# Minibinder variants against a bacterial BFN domain-containing protein

Target, a bacterial BFN domain-containing protein: MVQVELSKIIIDEKRQDQIIVLKEKNGDRQLPIVIGFLEASSIKMKLAGVEPPRPMTHDLLVSTFEGLDAKLERLIIDKMVNNTFHAKLEFKTKGGEIRIIDARPSDGIALAVRTSAAIFVEEDVLKKAAITKIE

Starting minibinder, 67 residues: GPEDATNEEVLQILKDALEEIKKMKNRKAAEKIVLDLFAIFKNKIAASSKLFKQIGKLVIMFDNVPN

Modelled complex:
Amino acid sequence: MVQVELSKIIIDEKRQDQIIVLKEKNGDRQLPIVIGFLEASSIKMKLAGVEPPRPMTHDLLVSTFEGLDAKLERLIIDKMVNNTFHAKLEFKTKGGEIRIIDARPSDGIALAVRTSAAIFVEEDVLKKAAITKIE
Amino acid sequence: GPEDATNEEVLQILKDALEEIKKMKNRKAAEKIVLDLFAIFKNKIAASSKLFKQIGKLVIMFDNVPN
């Protein structure tokens, strides 16, 4: 698997689907992912430093798993099925046990930006869907 | 209309848009073109990996357009 970073997020408030781009940390491949408006807005607000007056869903999720002594270690975008990306959240519990939770990449990225967890993409996913060269 | 286009016709529209975006001098105008094309062809893009990759190229390219 290859480490990536969130490169850009494109939000059109008049549309339901939004686009994010993940970029290889030590390479040139870029992976565009379609996500929902609410998840994109959640990511954008966190990146912009906007503090809502009450905790939003992703804030509550972070408080919940941290309050149960679990740490989000990694987000892994592990497969692509019919242009839909799948992801796994890798948690480490207080006792050192690793727990894997299925998630949408959009939610995983929203949690990763709040927790600074590293984001990874399986090589097979990058081979199928990443863009290296624009002709 | 645009929704009645074949996948090959949509692919050509997206390729032509990419070439137009490469020549542009206004990033915000380029972004609008990309977002409009995505919205117009959303269902076809969702169903075709070739169209998905092509719109991905547009998404990446418009950010390189100078202001």

The binder's second and third helices lay across the target's strands, covering hydrophobic Ile10, Ile19, Pro32, Val34 and Phe85. Target Lys8, Arg15 and Asp17 provided salt bridges, and the target's C-terminal loop offered Ile131 and Ile134.

All structures and outcomes here were computed, not measured. Each design was compared with the reference, the best design up to that point, initially the starting sequence. Mutations always refer to the binder.

## Design 1: Phe38Trp

Phe38Trp, in helix 2, left predicted binding unchanged. The larger ring kept phenylalanine's contacts with target Ile19 and Val34, lost Asp17 and found no new partner. Phenylalanine was retained.

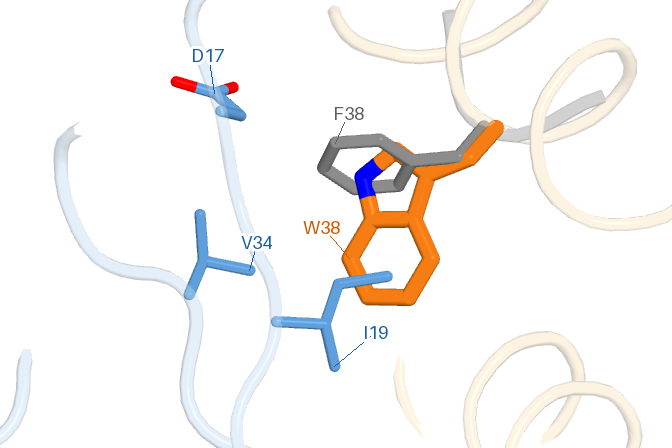
Phe38Trp beside target Asp17, Ile19 and Val34, with the old side chain gray, the new one orange and target residues blue. Here and below, any dashes link polar atoms that lie close in one sampled model; the discussion ignores those that don't recur across predictions.

## Design 2: Leu35Asn

With Leu35Asn in helix 2, expected binding stayed about the same. Leucine had touched target Ile10 and Asp12, whereas the polar asparagine reached only Asp12. The hydrophobic contact with Ile10 seemed dispensable, and the reference stood.

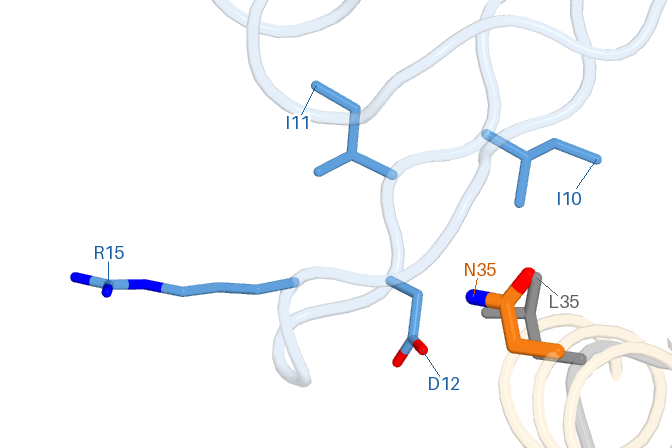
Leu35Asn with target Ile10, Ile11, Asp12 and Arg15.

## Design 3: Ala39Glu

Ala39Glu made no appreciable difference to predicted binding and was dropped. This helix 2 alanine had rested against target Arg15. Despite its complementary charge, glutamate only grazed the arginine, and binder Lys53 lost its hydrogen bond to the backbone of target Lys128.

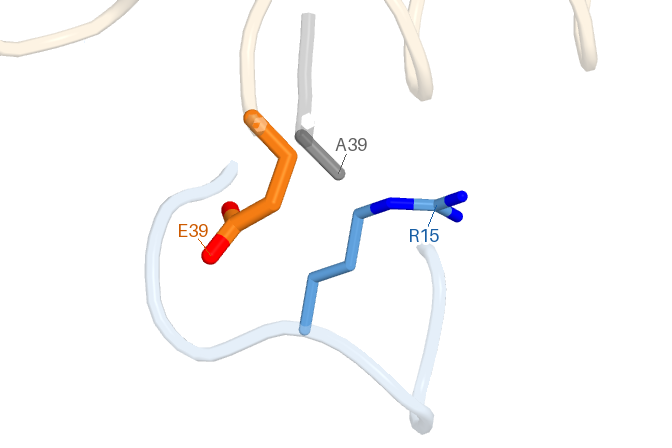
Ala39Glu next to target Arg15.

## Design 4: Phe52Tyr and Phe62Leu

Together, Phe52Tyr and Phe62Leu in helix 3 greatly improved predicted binding, and this design became the reference. Tyrosine preserved the ring's contacts with target Pro32 and Phe85, added Met80 and Ala129, and hydrogen-bonded to the Pro32 backbone. Binder Phe62 had leaned on target Ile10, while leucine merely brushed Ile10 and Lys8.

Among other shifts, binder Leu35 gained target Gln18 and Ile19, and binder Phe38 lost target Asp17. A hydroxyl satisfying a backbone group is a plausible source of the gain, but neither mutation was tested alone.

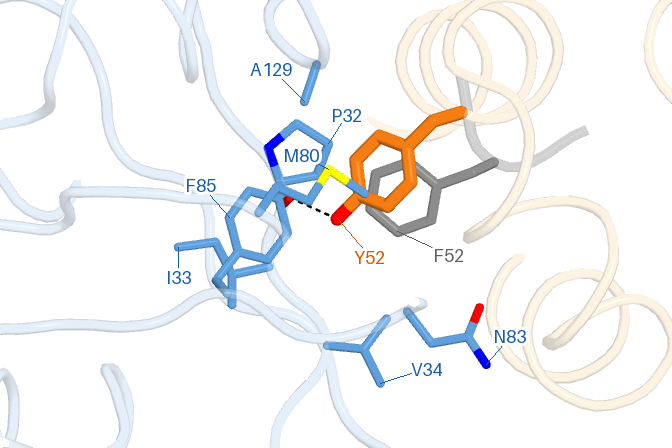
Phe52Tyr among target residues including Pro32, Met80, Phe85 and Ala129.

## Design 5: Ala47His and Gly56Tyr

The design combining Ala47His and Gly56Tyr was expected to be a far weaker binder and was discarded. Binder Ala47 in helix 2 had lightly touched target Asn83, and binder Gly56 in helix 3 had sat near target Pro32 and Ile131. The mutant could not be placed reliably, so its contacts are unknown. Tyrosine may have been too bulky for the space left by glycine, though the histidine could also have contributed.

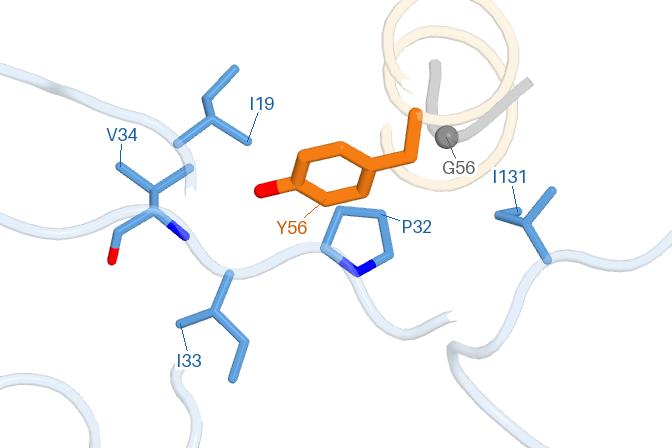
Gly56Tyr with target Ile19, Pro32, Ile33, Val34 and Ile131.

## Design 6: Phe38Trp

Phe38Trp, now made alongside binder Tyr52 and Leu62, improved predicted binding and was carried forward. Phenylalanine had contacted target Ile19 and Val34, and the broader indole extended to Pro32 as well. That contact was absent in design 1, suggesting that the value of the larger ring depended on its surroundings.

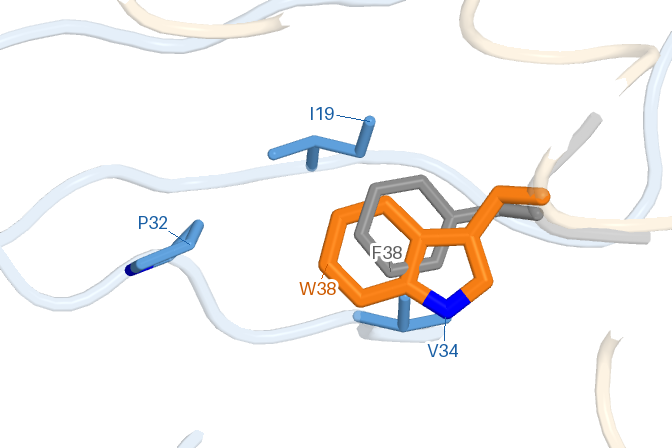
Phe38Trp with target Ile19, Pro32 and Val34.

## Design 7: Ile55Trp

Ile55Trp in helix 3 was expected to give a stronger binder and joined the reference. Isoleucine had made no lasting contact, but tryptophan reached target Ile19, Pro32 and Val34, probably burying more of this hydrophobic patch. Nearby, binder Trp38 gained a hydrogen bond to target Asp17 and binder Val59 met target Pro32, although binder Lys32 and Leu35 gave up some packing.

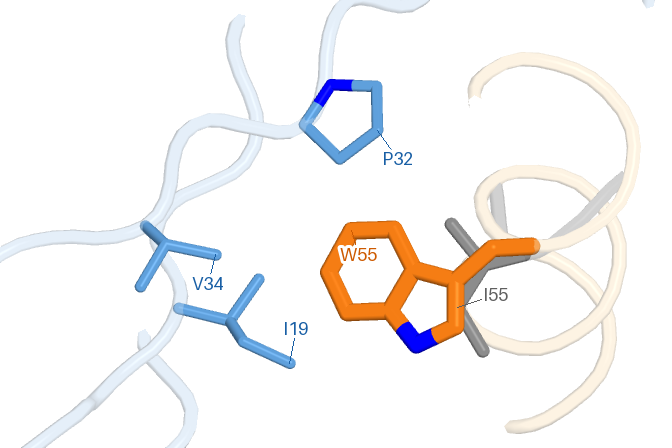
Ile55Trp beside target Ile19, Pro32 and Val34.

## Design 8: Asp36Glu

Predicted binding was essentially unchanged by Asp36Glu in helix 2, so aspartate stayed. Its salt bridge with target Arg15 gave way to a glancing contact from the longer glutamate, implying that this charge pair contributed little.

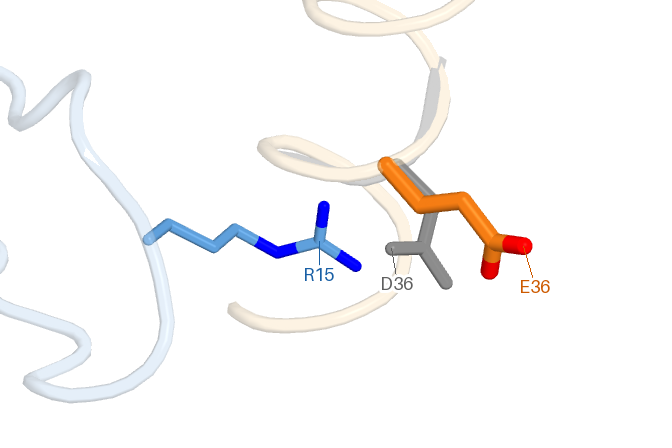
Asp36Glu near target Arg15.

## Design 9: Lys57Tyr

Lys57Tyr in helix 3 left expected binding level and was not kept. Lysine had lain against target Ile131 and Ile134; tyrosine contacted Lys133 and Ile134 and hydrogen-bonded to the latter's backbone. Binder Ile60 and Asn64 also engaged target Lys133, while binder Met61 lost target Ile134. Rearranging contacts along this loop brought no apparent benefit.

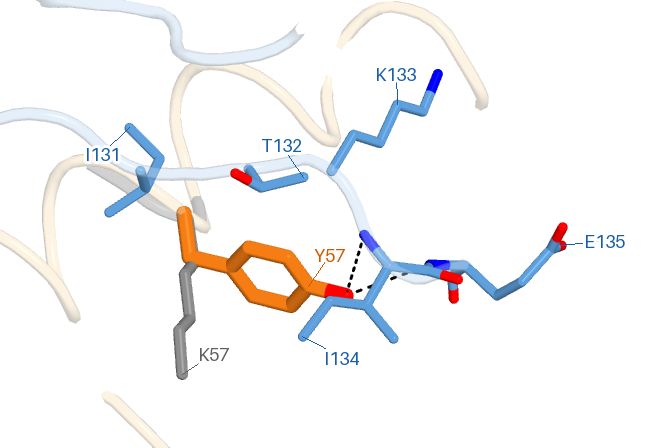
Lys57Tyr alongside target Ile131 through Glu135.

## Design 10: Ile33Leu

Ile33Leu had no clear effect on predicted binding, and the reference remained. Neither side chain at this helix 2 position made persistent contact with the target, consistent with a neutral exchange of similar hydrophobic residues.

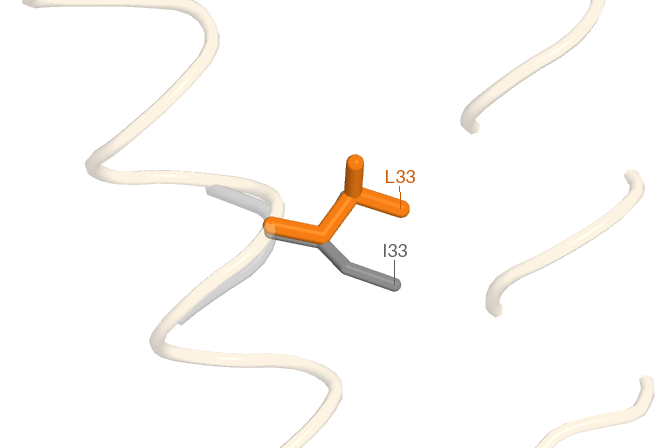
Ile33Leu, with no target residue close enough to be drawn.

## Design 11: Ala47Ser

The Ala47Ser design was expected to bind about as well as the reference and was set aside. Serine, like alanine, only skimmed target Asn83, and its hydroxyl found no hydrogen bond across the interface.

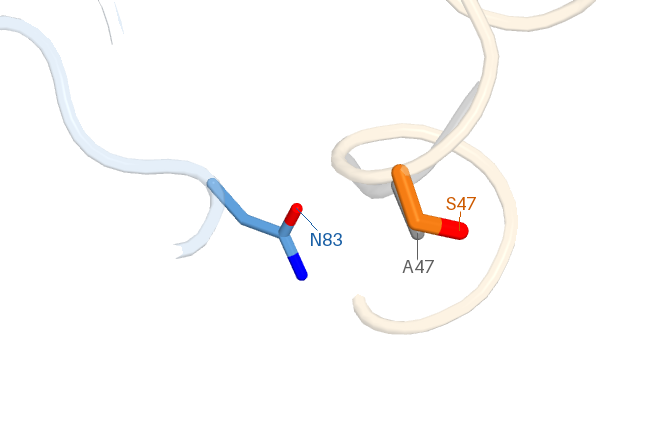
Ala47Ser beside target Asn83.

## Design 12: Lys32Asn

After Lys32Asn in helix 2, predicted binding held steady, and lysine was retained. Both side chains made only marginal contact with target Asp12 and Arg15, so removing the positive charge probably disturbed little.

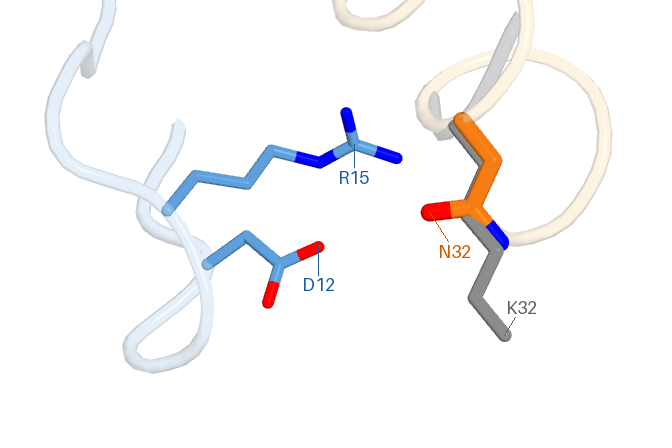
Lys32Asn with target Asp12 and Arg15.

## Design 13: Glu31Asp and Asp36Pro

Pairing Glu31Asp with Asp36Pro in helix 2 sharply reduced predicted binding, and both were rejected. The shorter aspartate lost glutamate's contact with target Ile10. Proline still touched target Arg15 but could not form the salt bridge. Binder Leu35 traded target Arg15 and Ile19 for Asp12, and binder Val59 lost its backbone hydrogen bond to target Lys8.

Since design 8 had tolerated losing the salt bridge, distortion of the helix by proline seems a likelier cause, although the mutations were not separated.

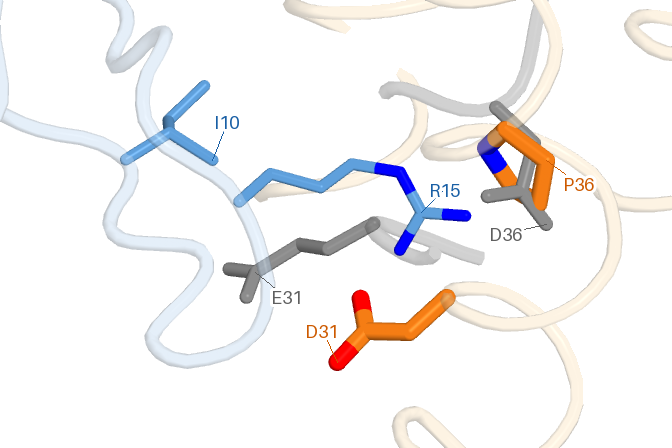
Asp36Pro and Glu31Asp with target Ile10 and Arg15.

## Design 14: Leu35Ala and Lys53Ala

A much weaker binder was predicted for Leu35Ala with Lys53Ala, and neither was kept. Binder position 35 held on to target Arg15 but lost Ile19. In helix 3, binder Lys53 had hydrogen-bonded to the backbone of target Lys127 and lain along Lys128 and Ala129, whereas alanine scarcely reached target Ile131. Shortening these side chains removed contacts from both helices, and their shares of the loss are unknown.

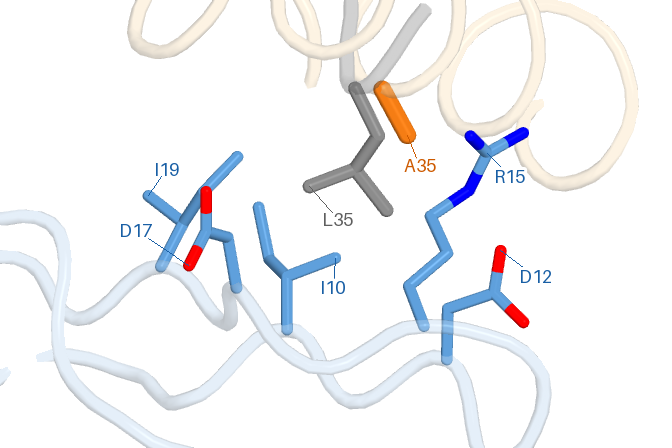
Leu35Ala with target Ile10, Asp12, Arg15, Asp17 and Ile19.

## Design 15: Ala46Phe

Ala46Phe, late in helix 2, produced no real change in predicted binding and was not adopted. Alanine had contacted only target Asn83, and the ring added Met80, Thr84 and Phe85. However, target Asp17 lost its hydrogen bond with binder Trp38 and its salt bridge with binder Lys42, which may have offset the new packing.

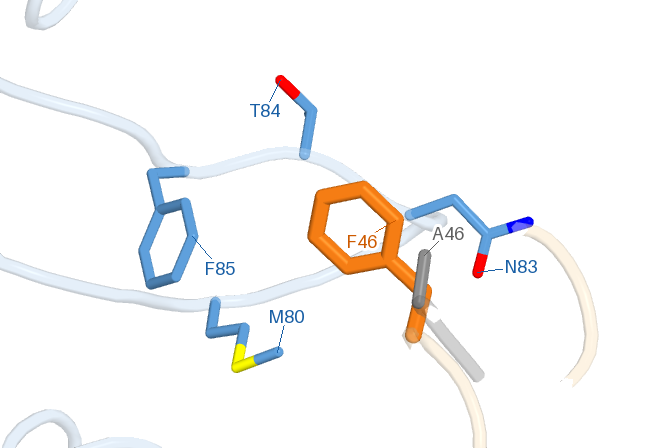
Ala46Phe among target Met80, Asn83, Thr84 and Phe85.

## Design 16: Ala46Ser

With Ala46Ser, expected binding roughly matched the reference, which stayed in place. Serine sat against target Asn83 just as alanine had, adding polarity without a new interaction.

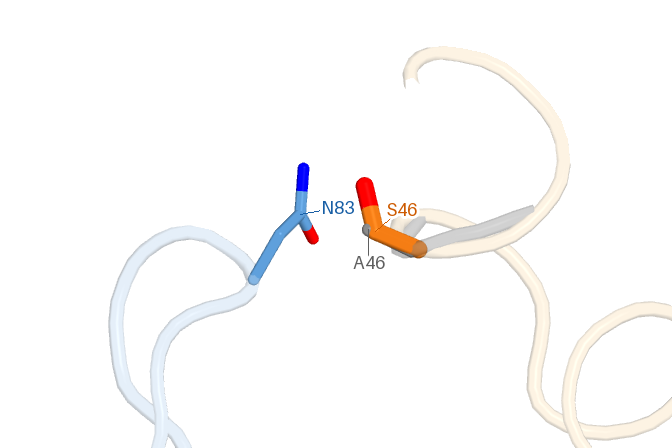
Ala46Ser next to target Asn83.

## Design 17: Ile60Leu

Ile60Leu in helix 3 was neutral for predicted binding and went no further. Leucine kept target Gln30 but exchanged Val21 for Ile131 and Lys133, apparently an even trade of strand contact for loop contact.

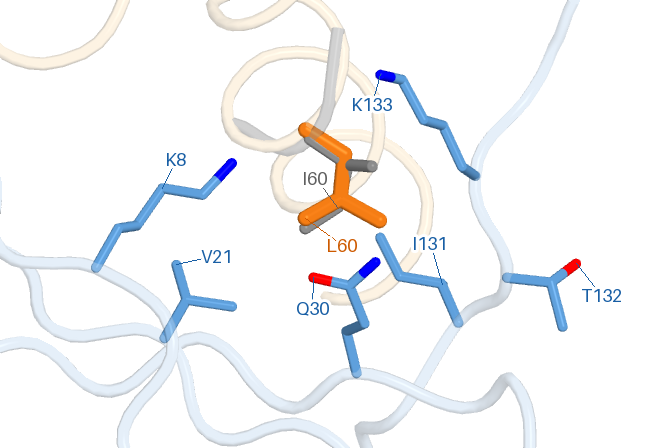
Ile60Leu with target residues including Val21, Gln30, Ile131 and Lys133.

## Design 18: Val59Leu

Val59Leu in helix 3 reduced predicted binding, so valine was kept. Both residues contacted target Ile19 and Pro32 and made a backbone hydrogen bond to target Lys8. Binder Asp63 stopped packing against that lysine, but the contacts explain little otherwise. The longer leucine may have fitted a tight space less well.

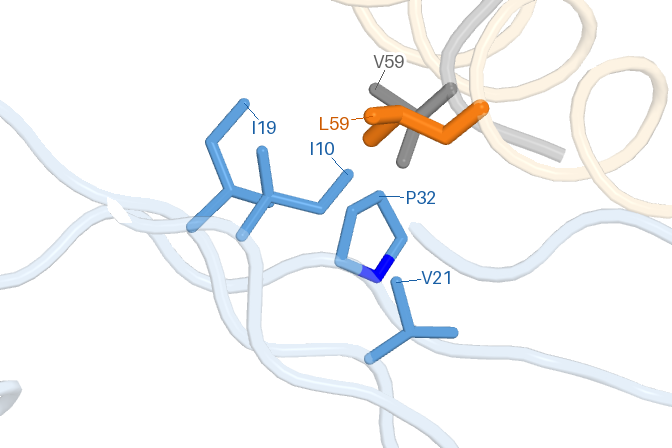
Val59Leu with target Ile10, Ile19, Val21 and Pro32.

## Design 19: Met61Gln

Met61Gln in helix 3 left predicted binding much as it was and was not retained. Methionine had touched target Ile134, while the more polar glutamine found no stable partner, suggesting that this loop contact mattered little.

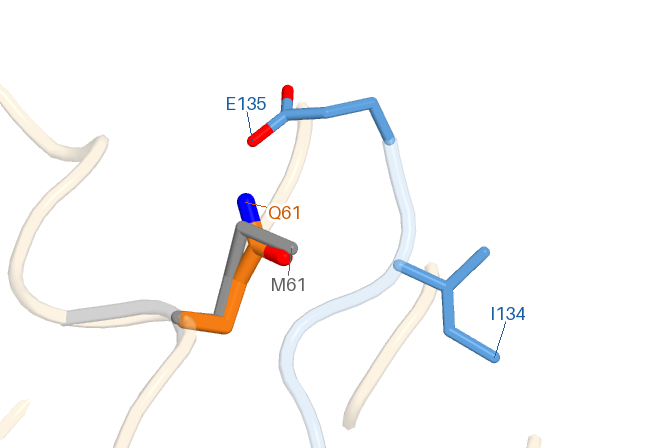
Met61Gln near target Ile134 and Glu135.

## Phe38Trp, Phe52Tyr, Ile55Trp and Phe62Leu combined

The best sequence overall was that of design 7: GPEDATNEEVLQILKDALEEIKKMKNRKAAEKIVLDLWAIFKNKIAASSKLYKQWGKLVIMLDNVPN

It was expected to be a far stronger binder than the starting design, and its interface was modelled with confidence.

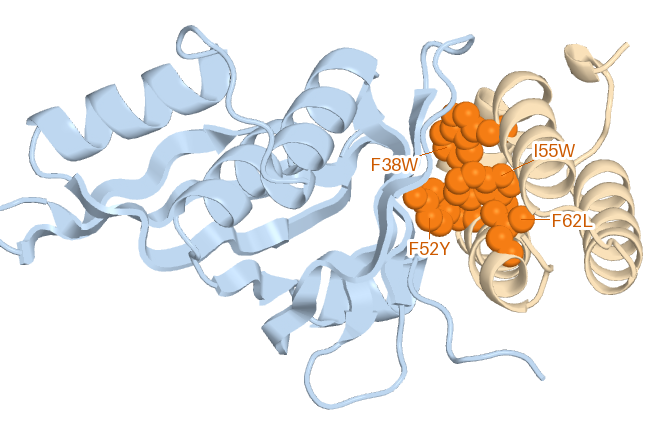
The whole final complex, with the target pale blue, the binder pale orange and the side chains that differ from the start as orange spheres.

## What this target wants from a binder

The predictions favored large aromatic side chains over target Ile19, Pro32 and Val34: tryptophan at binder position 55, and at 38 once Tyr52 and Leu62 were present. Those last residues were favored as a pair, with the tyrosine hydrogen-bonding to the backbone of target Pro32. On the same patch, valine suited binder position 59 better than leucine. Binder Asp36, Lys42 and Asp63 supplied salt bridges to target Arg15, Asp17 and Lys8, although the first appeared dispensable. Extra contacts around target Asn83 or the C-terminal loop brought no predicted gain.

On the evidence of paired mutations only, the predictions also favored keeping binder positions 47 and 56 small, retaining the reach of binder Glu31, Leu35 and Lys53, and avoiding proline within helix 2.